# Recognition of a DUF2958 domain-containing protein by a minibinder

The target is a DUF2958 domain-containing protein: MELMTREMEGKLKSFPFYSQDGKGDDAIVVMKFFNPYGLGTWYVLEAEKQENGDYLFFGYVESPITPEFNEYGYFSLSELENLKIPIKINGITVSYGRIERDLYFERVRIGDIIGN

The starting binder is: MEKAKLNMNKERLEKLKSLKSPEEKAKFLLKIFKEEFNKIAKEVKESKDSPEEKAKKLFKALEELKEEAYEYLSNGLDKTAFAEMIPVKVN

A model of the two together, with the target as the first chain:
């Protein structure tokens, strides 16, 4: 699955870095990436396209490895595209899953997601 | 802006060497990565740069910190564990 499309780039143009400062829980989540095989969710609030065509996102991260650190942070499109999720049967890696973009995601307040 | 650094002092280096598990090494290095990146992110946020320039500085800092972090990881398993942990916190 392609994580970034022209449609999604268009949606992100209204949410540059710091554009939602001061909104707190009223900040709008523009898009969501997730691990379909377990923990890991990345909620995007703001984005900046880089000169090499990558994106740097600011958002809320539900960590796949350190769940005690579910918090706001920065992550790049390339980091998500390069992430490989080991799929194991009886302790043996049999394949690798990939991060997906939630195609059914509709814009919501970040507060409605975190329970505020 | 100067190259971003992890500031690996003797105590941090000794702690890292004492860890045997790839996951434990990666978690410790990620903790240091987050601490040093958060200092940079605060400084960048308070600057007078445009949001685009601030994002360029943060992207560069992430790449530079990642590059240094990989130098402290001696094998592919350690590097893979670290790469799986990099979404970065800002205070």
């Amino acid at each position: 699955m392609e994580l970034m499309t022209r449609e999604m780039e268009g949606k992100l143009k209204s949410f540059p870095f710091y554009s939602q400062d001061g909104k707190g829980d009223d900040a709008i989540v523009v898009m969501k990436f997730f691990n379909p095989y377990g923990l890991g969710t990345w909620y995007v609030l703001e984005a900046e396209k880089q000169e090499n065509g990558d994106y740097l996102f600011f958002g809320y991260v539900e960590s796949p490895i350190t769940p005690e650190f579910n918090e706001y942070g920065y992550f790049s499109l390339s980091e998500l595209e390069n992430l490989k999720i080991p799929i194991k049967i009886n302790g043996i890696t049999v394949s690798y899953g990939r991060i997906e973009r939630d195609l059914y995601f509709e814009r919501v307040r970040i507060g409605d997601i975190i329970g505020n | 802006m100067e190259k971003a650094k992890l500031n690996m002092n003797k105590e941090r280096l000794e702690k890292l060497k004492s860890l045997k598990s790839p996951e434990e090494k990666a978690k410790f290095l990620l903790k240091i990565f987050k601490e040093e990146f958060n200092k940079i992110a605060k400084e960048v946020k308070e600057s007078k740069d445009s949001p685009e320039e601030k994002a360029k500085k943060l992207f560069k800092a992430l790449e530079e910190l990642k590059e240094e972090a990989y130098e402290y990881l001696s094998n592919g398993l350690d590097k893979t564990a670290f790469a799986e942990m990099i979404p970065v916190k800002v205070n």

Every structure described here, and every gain, loss or tie in binding, is a computational estimate rather than a measurement.

## The face of helix 3

The first candidate is Glu52Arg/Ala55Phe, both edits lying in the binder's helix 3. Glu52 grazes target Glu48, while Ala55 rests against target Phe17 and Glu48. With these edits, the target is predicted to find the binder a looser partner. No reliable bound arrangement emerges, though a phenyl ring may be too large for the alanine's space. The starting design remains the current lead; here and below, edits are kept only when they improve on it.

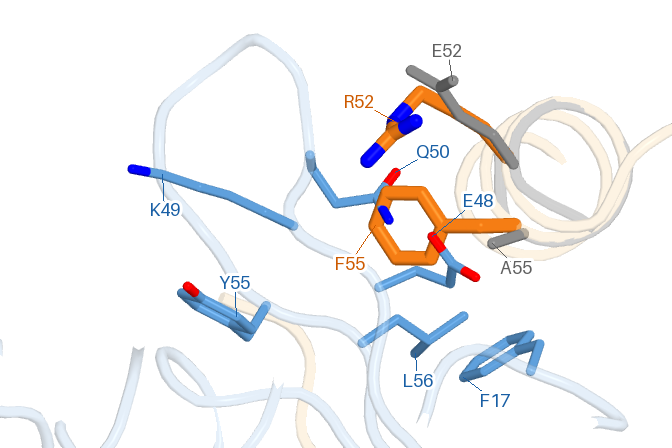
Ala55Phe and Glu52Arg on the earlier pose near target Phe17 and Glu48, with old side chains gray, new ones orange and target residues blue. The close-ups each come from a single predicted structure, whose polar contacts are dashed; some don't hold up in repeat predictions, and the text doesn't count them.

Lys34Arg/Leu62Arg alters two marginal contacts: Lys34 in helix 2 brushes target Thr66, Phe69 and Glu71, and Leu62 in helix 3 just reaches target Leu56 and Tyr74. Predicted affinity rises sharply, and this candidate becomes the current lead. Arg62 hydrogen-bonds to the backbone of target Tyr74 and lies against target Glu79, forming a salt bridge, whereas Arg34 finds no lasting partner. The binder shifts, bringing its Phe59 onto target Asn52 and its Pro87 onto target Glu79. Arg62 plausibly suits this site because its long, charged side chain can serve both a carbonyl and a carboxylate, but neither edit is tested alone.

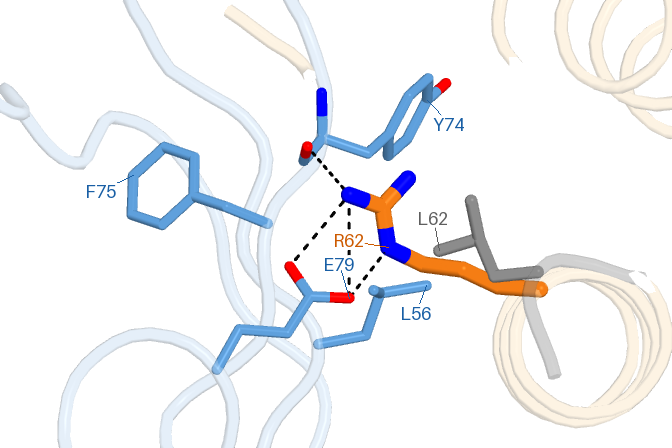
Leu62Arg beside target Leu56, Tyr74, Phe75 and Glu79.

Lys45Leu/Arg62Phe replaces that arginine along with Lys45 of helix 2, which leans on target Tyr18 and pairs with target Asp21. If tested, it is expected to fall far behind the current lead. Its placement is uncertain, but neither hydrophobic replacement can form a salt bridge, a likely source of the loss.

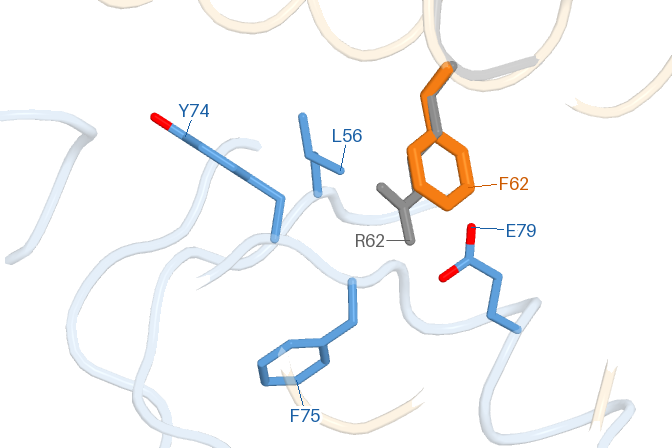
Arg62Phe on the earlier pose, near target Tyr74 and Glu79.

Arg62Ala/Pro87Leu trims the arginine that links target Tyr74 and Glu79, and changes a loop proline lying on target Glu79 and Leu83. The resulting binder greatly underperforms the current lead in modelled binding. No dependable pose is found. Alanine cannot supply the arginine's polar bonds, and losing proline may also loosen the loop.

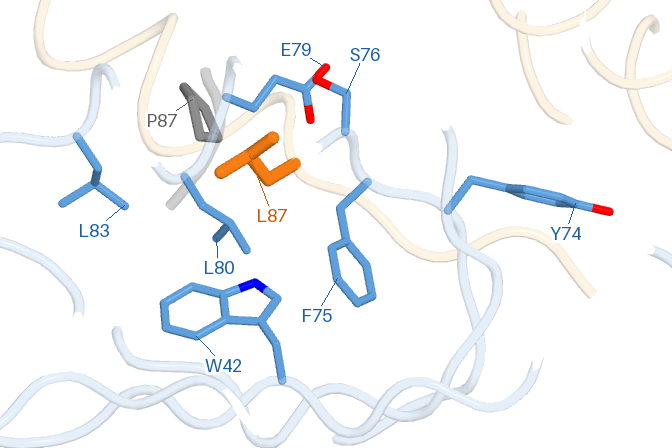
Pro87Leu on the earlier pose, near target Trp42, Glu79 and Leu83.

Glu52Met/Phe59Trp changes the glutamate near target Glu48 and a helix 3 ring that covers target Gln50, Asn52, Asp54 and Leu56. The change is predicted to hurt binding badly. The binder docks differently, with Met52 against target Gly24, Phe58 and Tyr72, and Trp59 against target Leu56 and Tyr74. The larger indole may not fit the original site, and the fresh contacts apparently do not compensate.

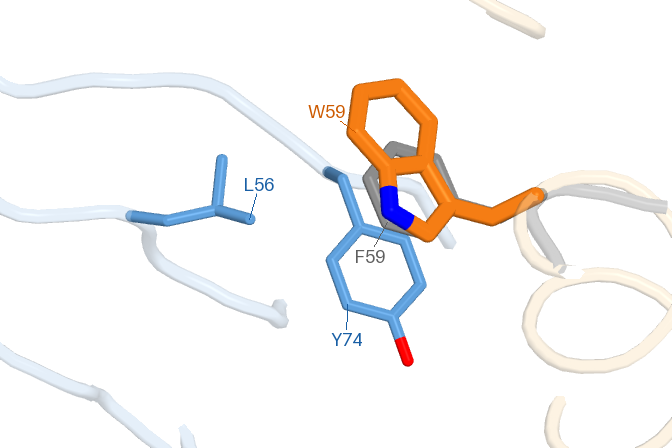
Phe59Trp beside target Leu56 and Tyr74, with the old binder overlaid on the new pose.

## Around target Phe17, Tyr18 and Tyr74

Ala41Leu/Ala55Ile enlarges two alanines: Ala41 in helix 2 skims target Tyr74, and Ala55 meets target Phe17 and Glu48. The target is expected to find this a much looser partner. The complex is poorly defined; crowding is a reasonable guess, since either branched side chain could hold its helix off the surface.

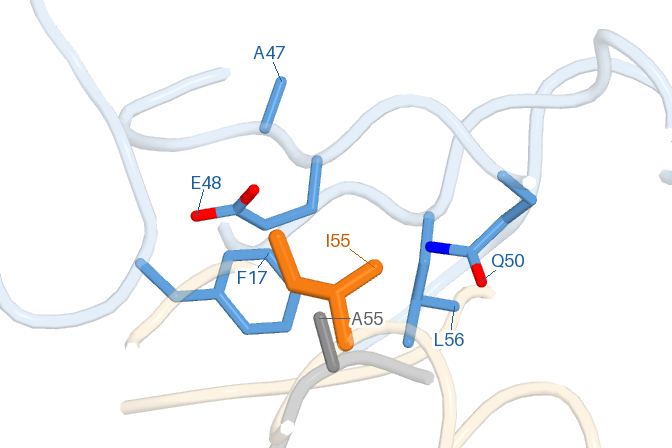
Ala55Ile on the earlier pose, near target Phe17, Glu48 and Leu56.

Lys54Thr/Asn91Arg edits a helix 3 lysine resting on target Tyr18 and the binder's terminal residue, which lightly touches target Glu71 and Tyr74. Computed affinity roughly matches that of the current lead, which stays in place. Thr54 still meets target Tyr18, and Arg91 makes no persistent contact. A shift separates binder Pro51 from target Tyr18 and binder Pro87 from target Glu79, suggesting that those contacts, like the charge at position 54, are dispensable.

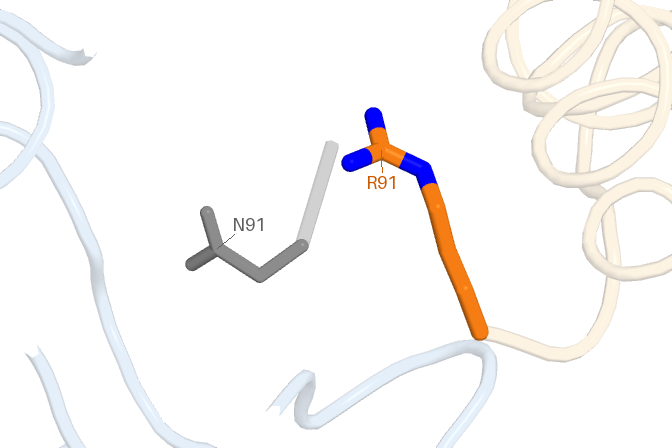
Asn91Arg with the old binder overlaid on the new pose and no target residue near enough to draw.

Lys45Leu/Leu58Met removes the lysine serving target Tyr18 and Asp21, and swaps a helix 3 leucine seated on target Tyr74. By prediction, it should trail the current lead by a wide margin. Its contacts cannot be assigned. The lost salt bridge may be responsible, or the more flexible methionine may sit less snugly on the ring.

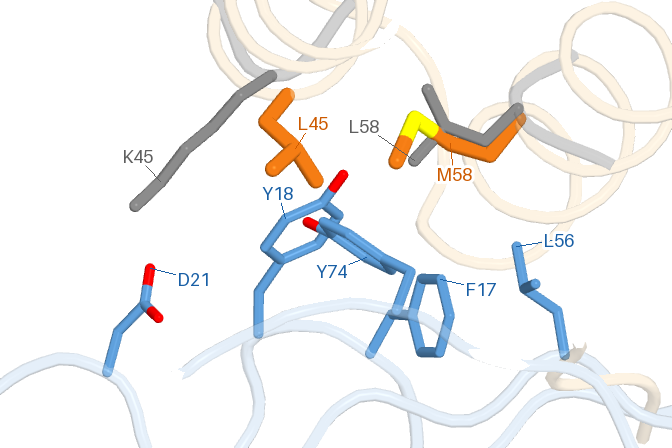
Leu58Met and Lys45Leu on the earlier pose, near target Tyr18, Asp21 and Tyr74.

Lys27Gln/Glu52Gly involves two faint contacts, Lys27 of helix 2 with target Ile65 and Glu52 with target Glu48. A binder carrying both edits falls far short of the current lead in predicted binding. It has no well-defined pose, and the old contacts do not explain the loss, although glycine could weaken helix 3.

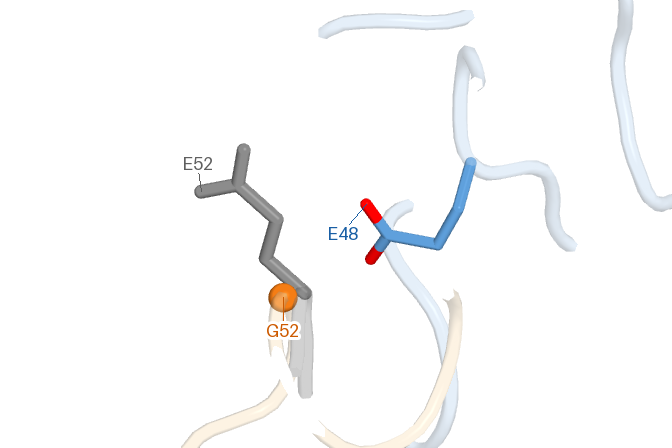
Glu52Gly on the earlier pose, near target Glu48.

Lys45Phe/Arg62Ala replaces the binder's partners for target Asp21 and Glu79. The change severely hurts modelled binding. No trustworthy geometry results. Phenylalanine could in principle stack on target Tyr18, but that seems a poor exchange for the salt bridges.

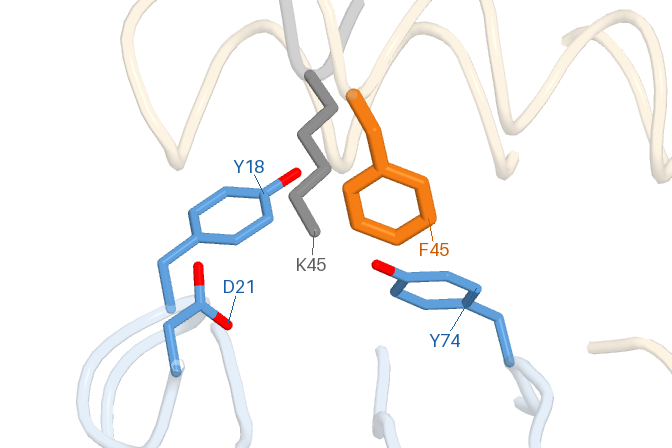
Lys45Phe with target Tyr18, Asp21 and Tyr74.

Phe37Asn/Ala55Leu alters a helix 2 ring pressed against target Tyr74 and the alanine facing target Phe17 and Glu48. The target is predicted to hold this candidate far more loosely. Its docking is unresolved. Lost aromatic packing may contribute, and the result again fits a shortage of room at position 55.

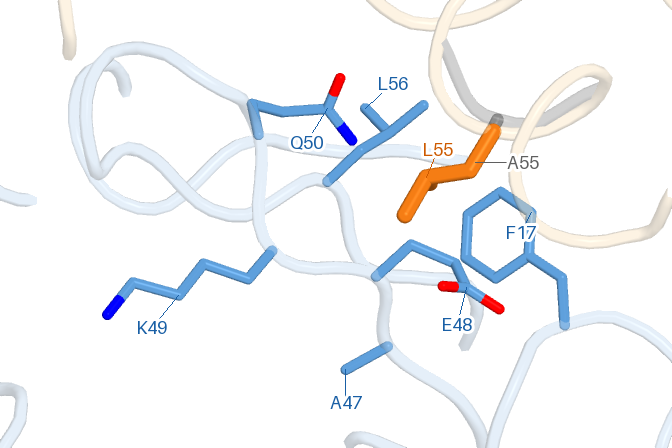
Ala55Leu on the earlier pose, near target Phe17, Glu48 and Leu56.

Pro51Ile/Leu58Phe changes the proline at the start of helix 3, lying on target Phe17 and Tyr18, and the leucine on target Tyr74. Computed affinity drops steeply relative to the current lead. With no credible pose, the reasons are tentative: proline may help start the helix, and phenylalanine may fit the leucine's space poorly.

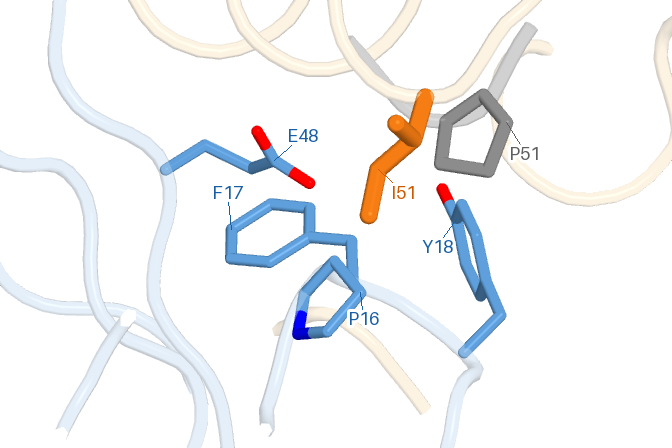
Pro51Ile on the earlier pose, near target Pro16, Phe17 and Tyr18.

Phe37Glu/Glu52Asn replaces the ring on target Tyr74 and the glutamate bordering target Glu48. In a test, it is expected to finish well behind the current lead. The binder cannot be placed with confidence. As with asparagine, a polar residue at position 37 probably forfeits useful packing against the tyrosine.

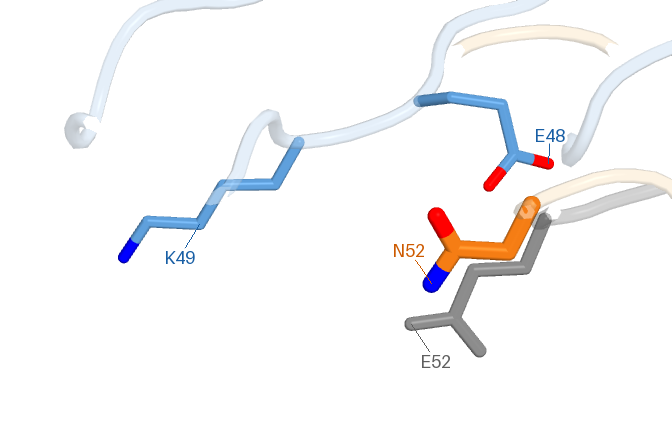
Glu52Asn with target Glu48 and Lys49.

Pro51Tyr/Pro87Asn exchanges two binder prolines, the first on target Phe17 and Tyr18, the second on target Glu79 and Leu83. This binder is computed to underperform the current lead by a large margin. No clear binding mode appears. Each position has now lost proline in two unfavorable candidates, so backbone restraint may matter.

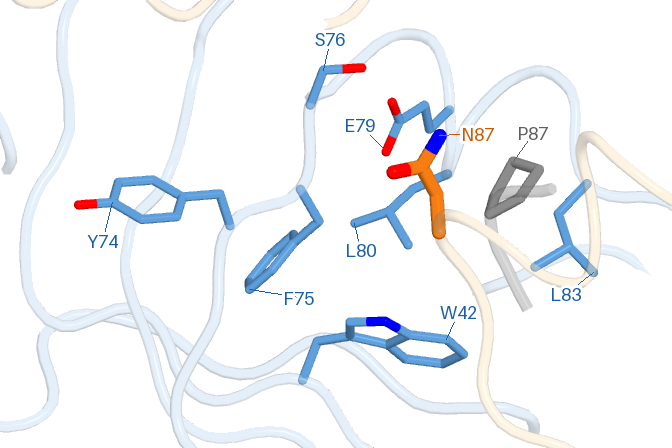
Pro87Asn on the earlier pose, near target Trp42, Glu79 and Leu83.

Glu52Gln/Lys54Arg makes conservative edits to residues that skim target Glu48 and rest on target Tyr18, respectively. The change is predicted to hurt binding greatly. In a shifted pose, Gln52 meets target Tyr18, Asp21 and Phe58 and hydrogen-bonds to target Glu46, while Arg54 pairs with target Glu71. Neighboring binder residues gain contacts too, but Phe37, Lys45 and Pro51 leave target Tyr74, Tyr18 and Phe17, respectively. Losing that aromatic packing may outweigh the gains.

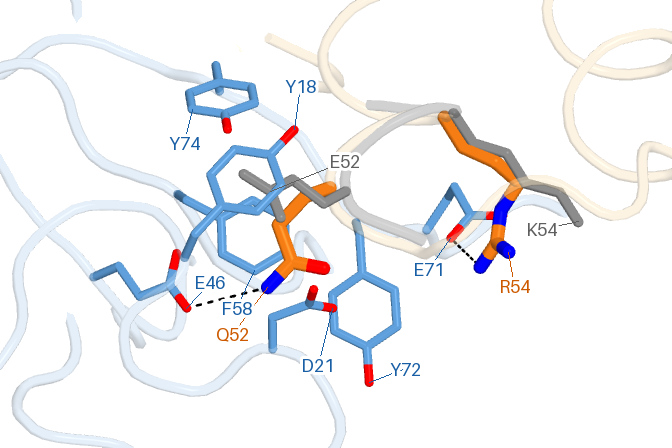
Glu52Gln and Lys54Arg near target Tyr18, Glu46, Phe58 and Glu71, with the old binder overlaid on the new pose.

## Target Asp21, Glu79 and their surroundings

Lys45Leu/Arg62Ala puts aliphatic side chains where the binder pairs with target Asp21 and Glu79. The target is expected to find it a far weaker partner. No pose is convincing. The result again points to a need for positive charge opposite these carboxylates, without showing which position matters more.

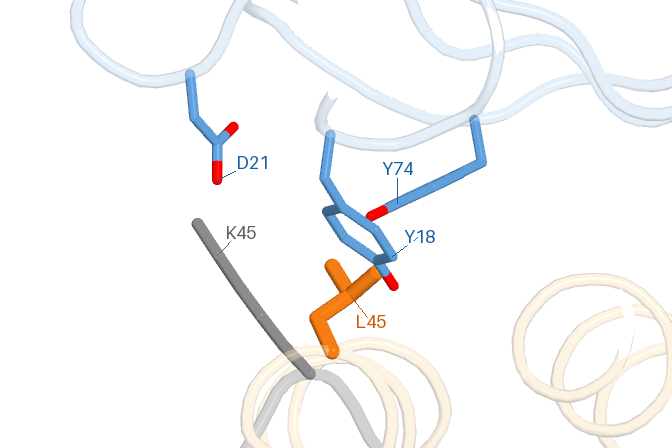
Lys45Leu on the earlier pose, near target Tyr18, Asp21 and Tyr74.

Glu68Gln/Glu84Leu neutralizes two glutamates: Glu68 in helix 3 has no stable target contact, and Glu84 in helix 4 only grazes target Leu83, Lys84 and Pro86. Predicted affinity increases, and this candidate becomes the current lead. Gln68 remains unengaged, but Leu84 nestles among target Trp42, Glu79, Leu80 and Leu83, and its backbone hydrogen-bonds to that tryptophan. Leucine probably suits this largely hydrophobic patch better than a carboxylate, which target Glu79 could repel, though the edits are not separated.

The pose also shifts. Binder Lys27, Leu30 and Arg34 settle onto target Thr66, Phe69 and Glu71, respectively, while binder Pro51 leaves target Phe17 and Tyr18, and binder Phe59 leaves target Asn52.

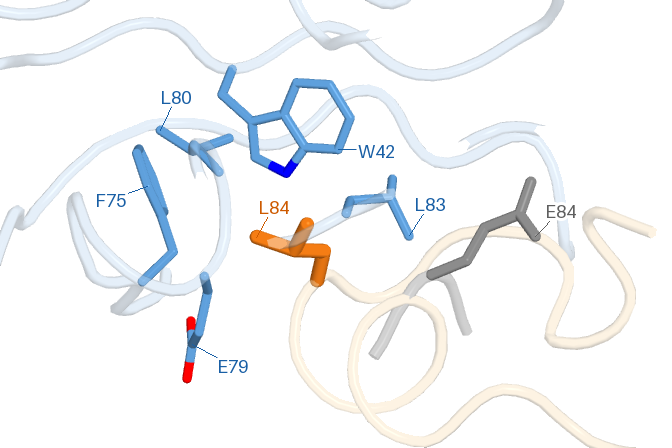
Glu84Leu among target Trp42, Glu79, Leu80 and Leu83, with the old binder overlaid on the new pose.

## The interface as a whole

The best design carries Lys34Arg/Leu62Arg/Glu68Gln/Glu84Leu. It has a confidently modelled interface and is predicted to bind far better than the start.

Its sequence is: MEKAKLNMNKERLEKLKSLKSPEEKAKFLLKIFREEFNKIAKEVKESKDSPEEKAKKLFKAREELKEQAYEYLSNGLDKTAFALMIPVKVN

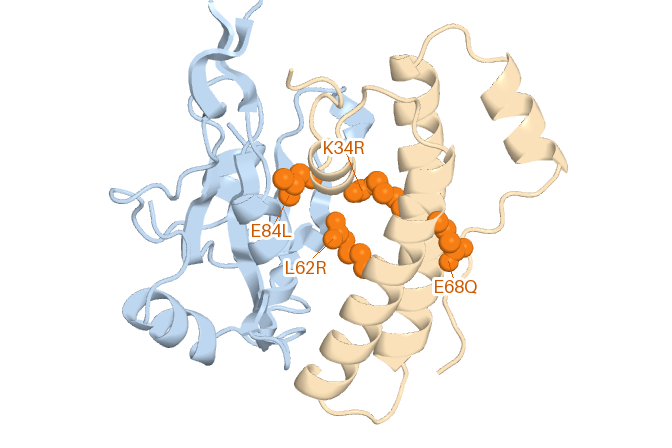
The final complex, with the target pale blue, the binder pale orange and the side chains that differ from the start as orange spheres.

The predictions favor a binder that meets the target's acids with long, positive side chains. Arg62 joins target Glu79 to the backbone of target Tyr74, and Lys45 spans target Tyr18 and Asp21. Binder Arg34, Lys56 and Lys66 add salt bridges to target Glu71, Glu51 and Glu79, respectively.

They also favor nonpolar side chains of well-matched size: Phe37 and Leu58 on target Tyr74, Phe59 over target Leu56, a small Ala55 against target Phe17, and Leu84 in the patch around target Trp42.

They disfavor bulk at binder position 55, polar residues at 37, uncharged replacements at 45 and 62, and loss of the prolines at 51 and 87. Every candidate replacing binder Glu52 also fares worse, which its faint contact does not explain. Because all edits come in pairs, each single-position preference remains an inference.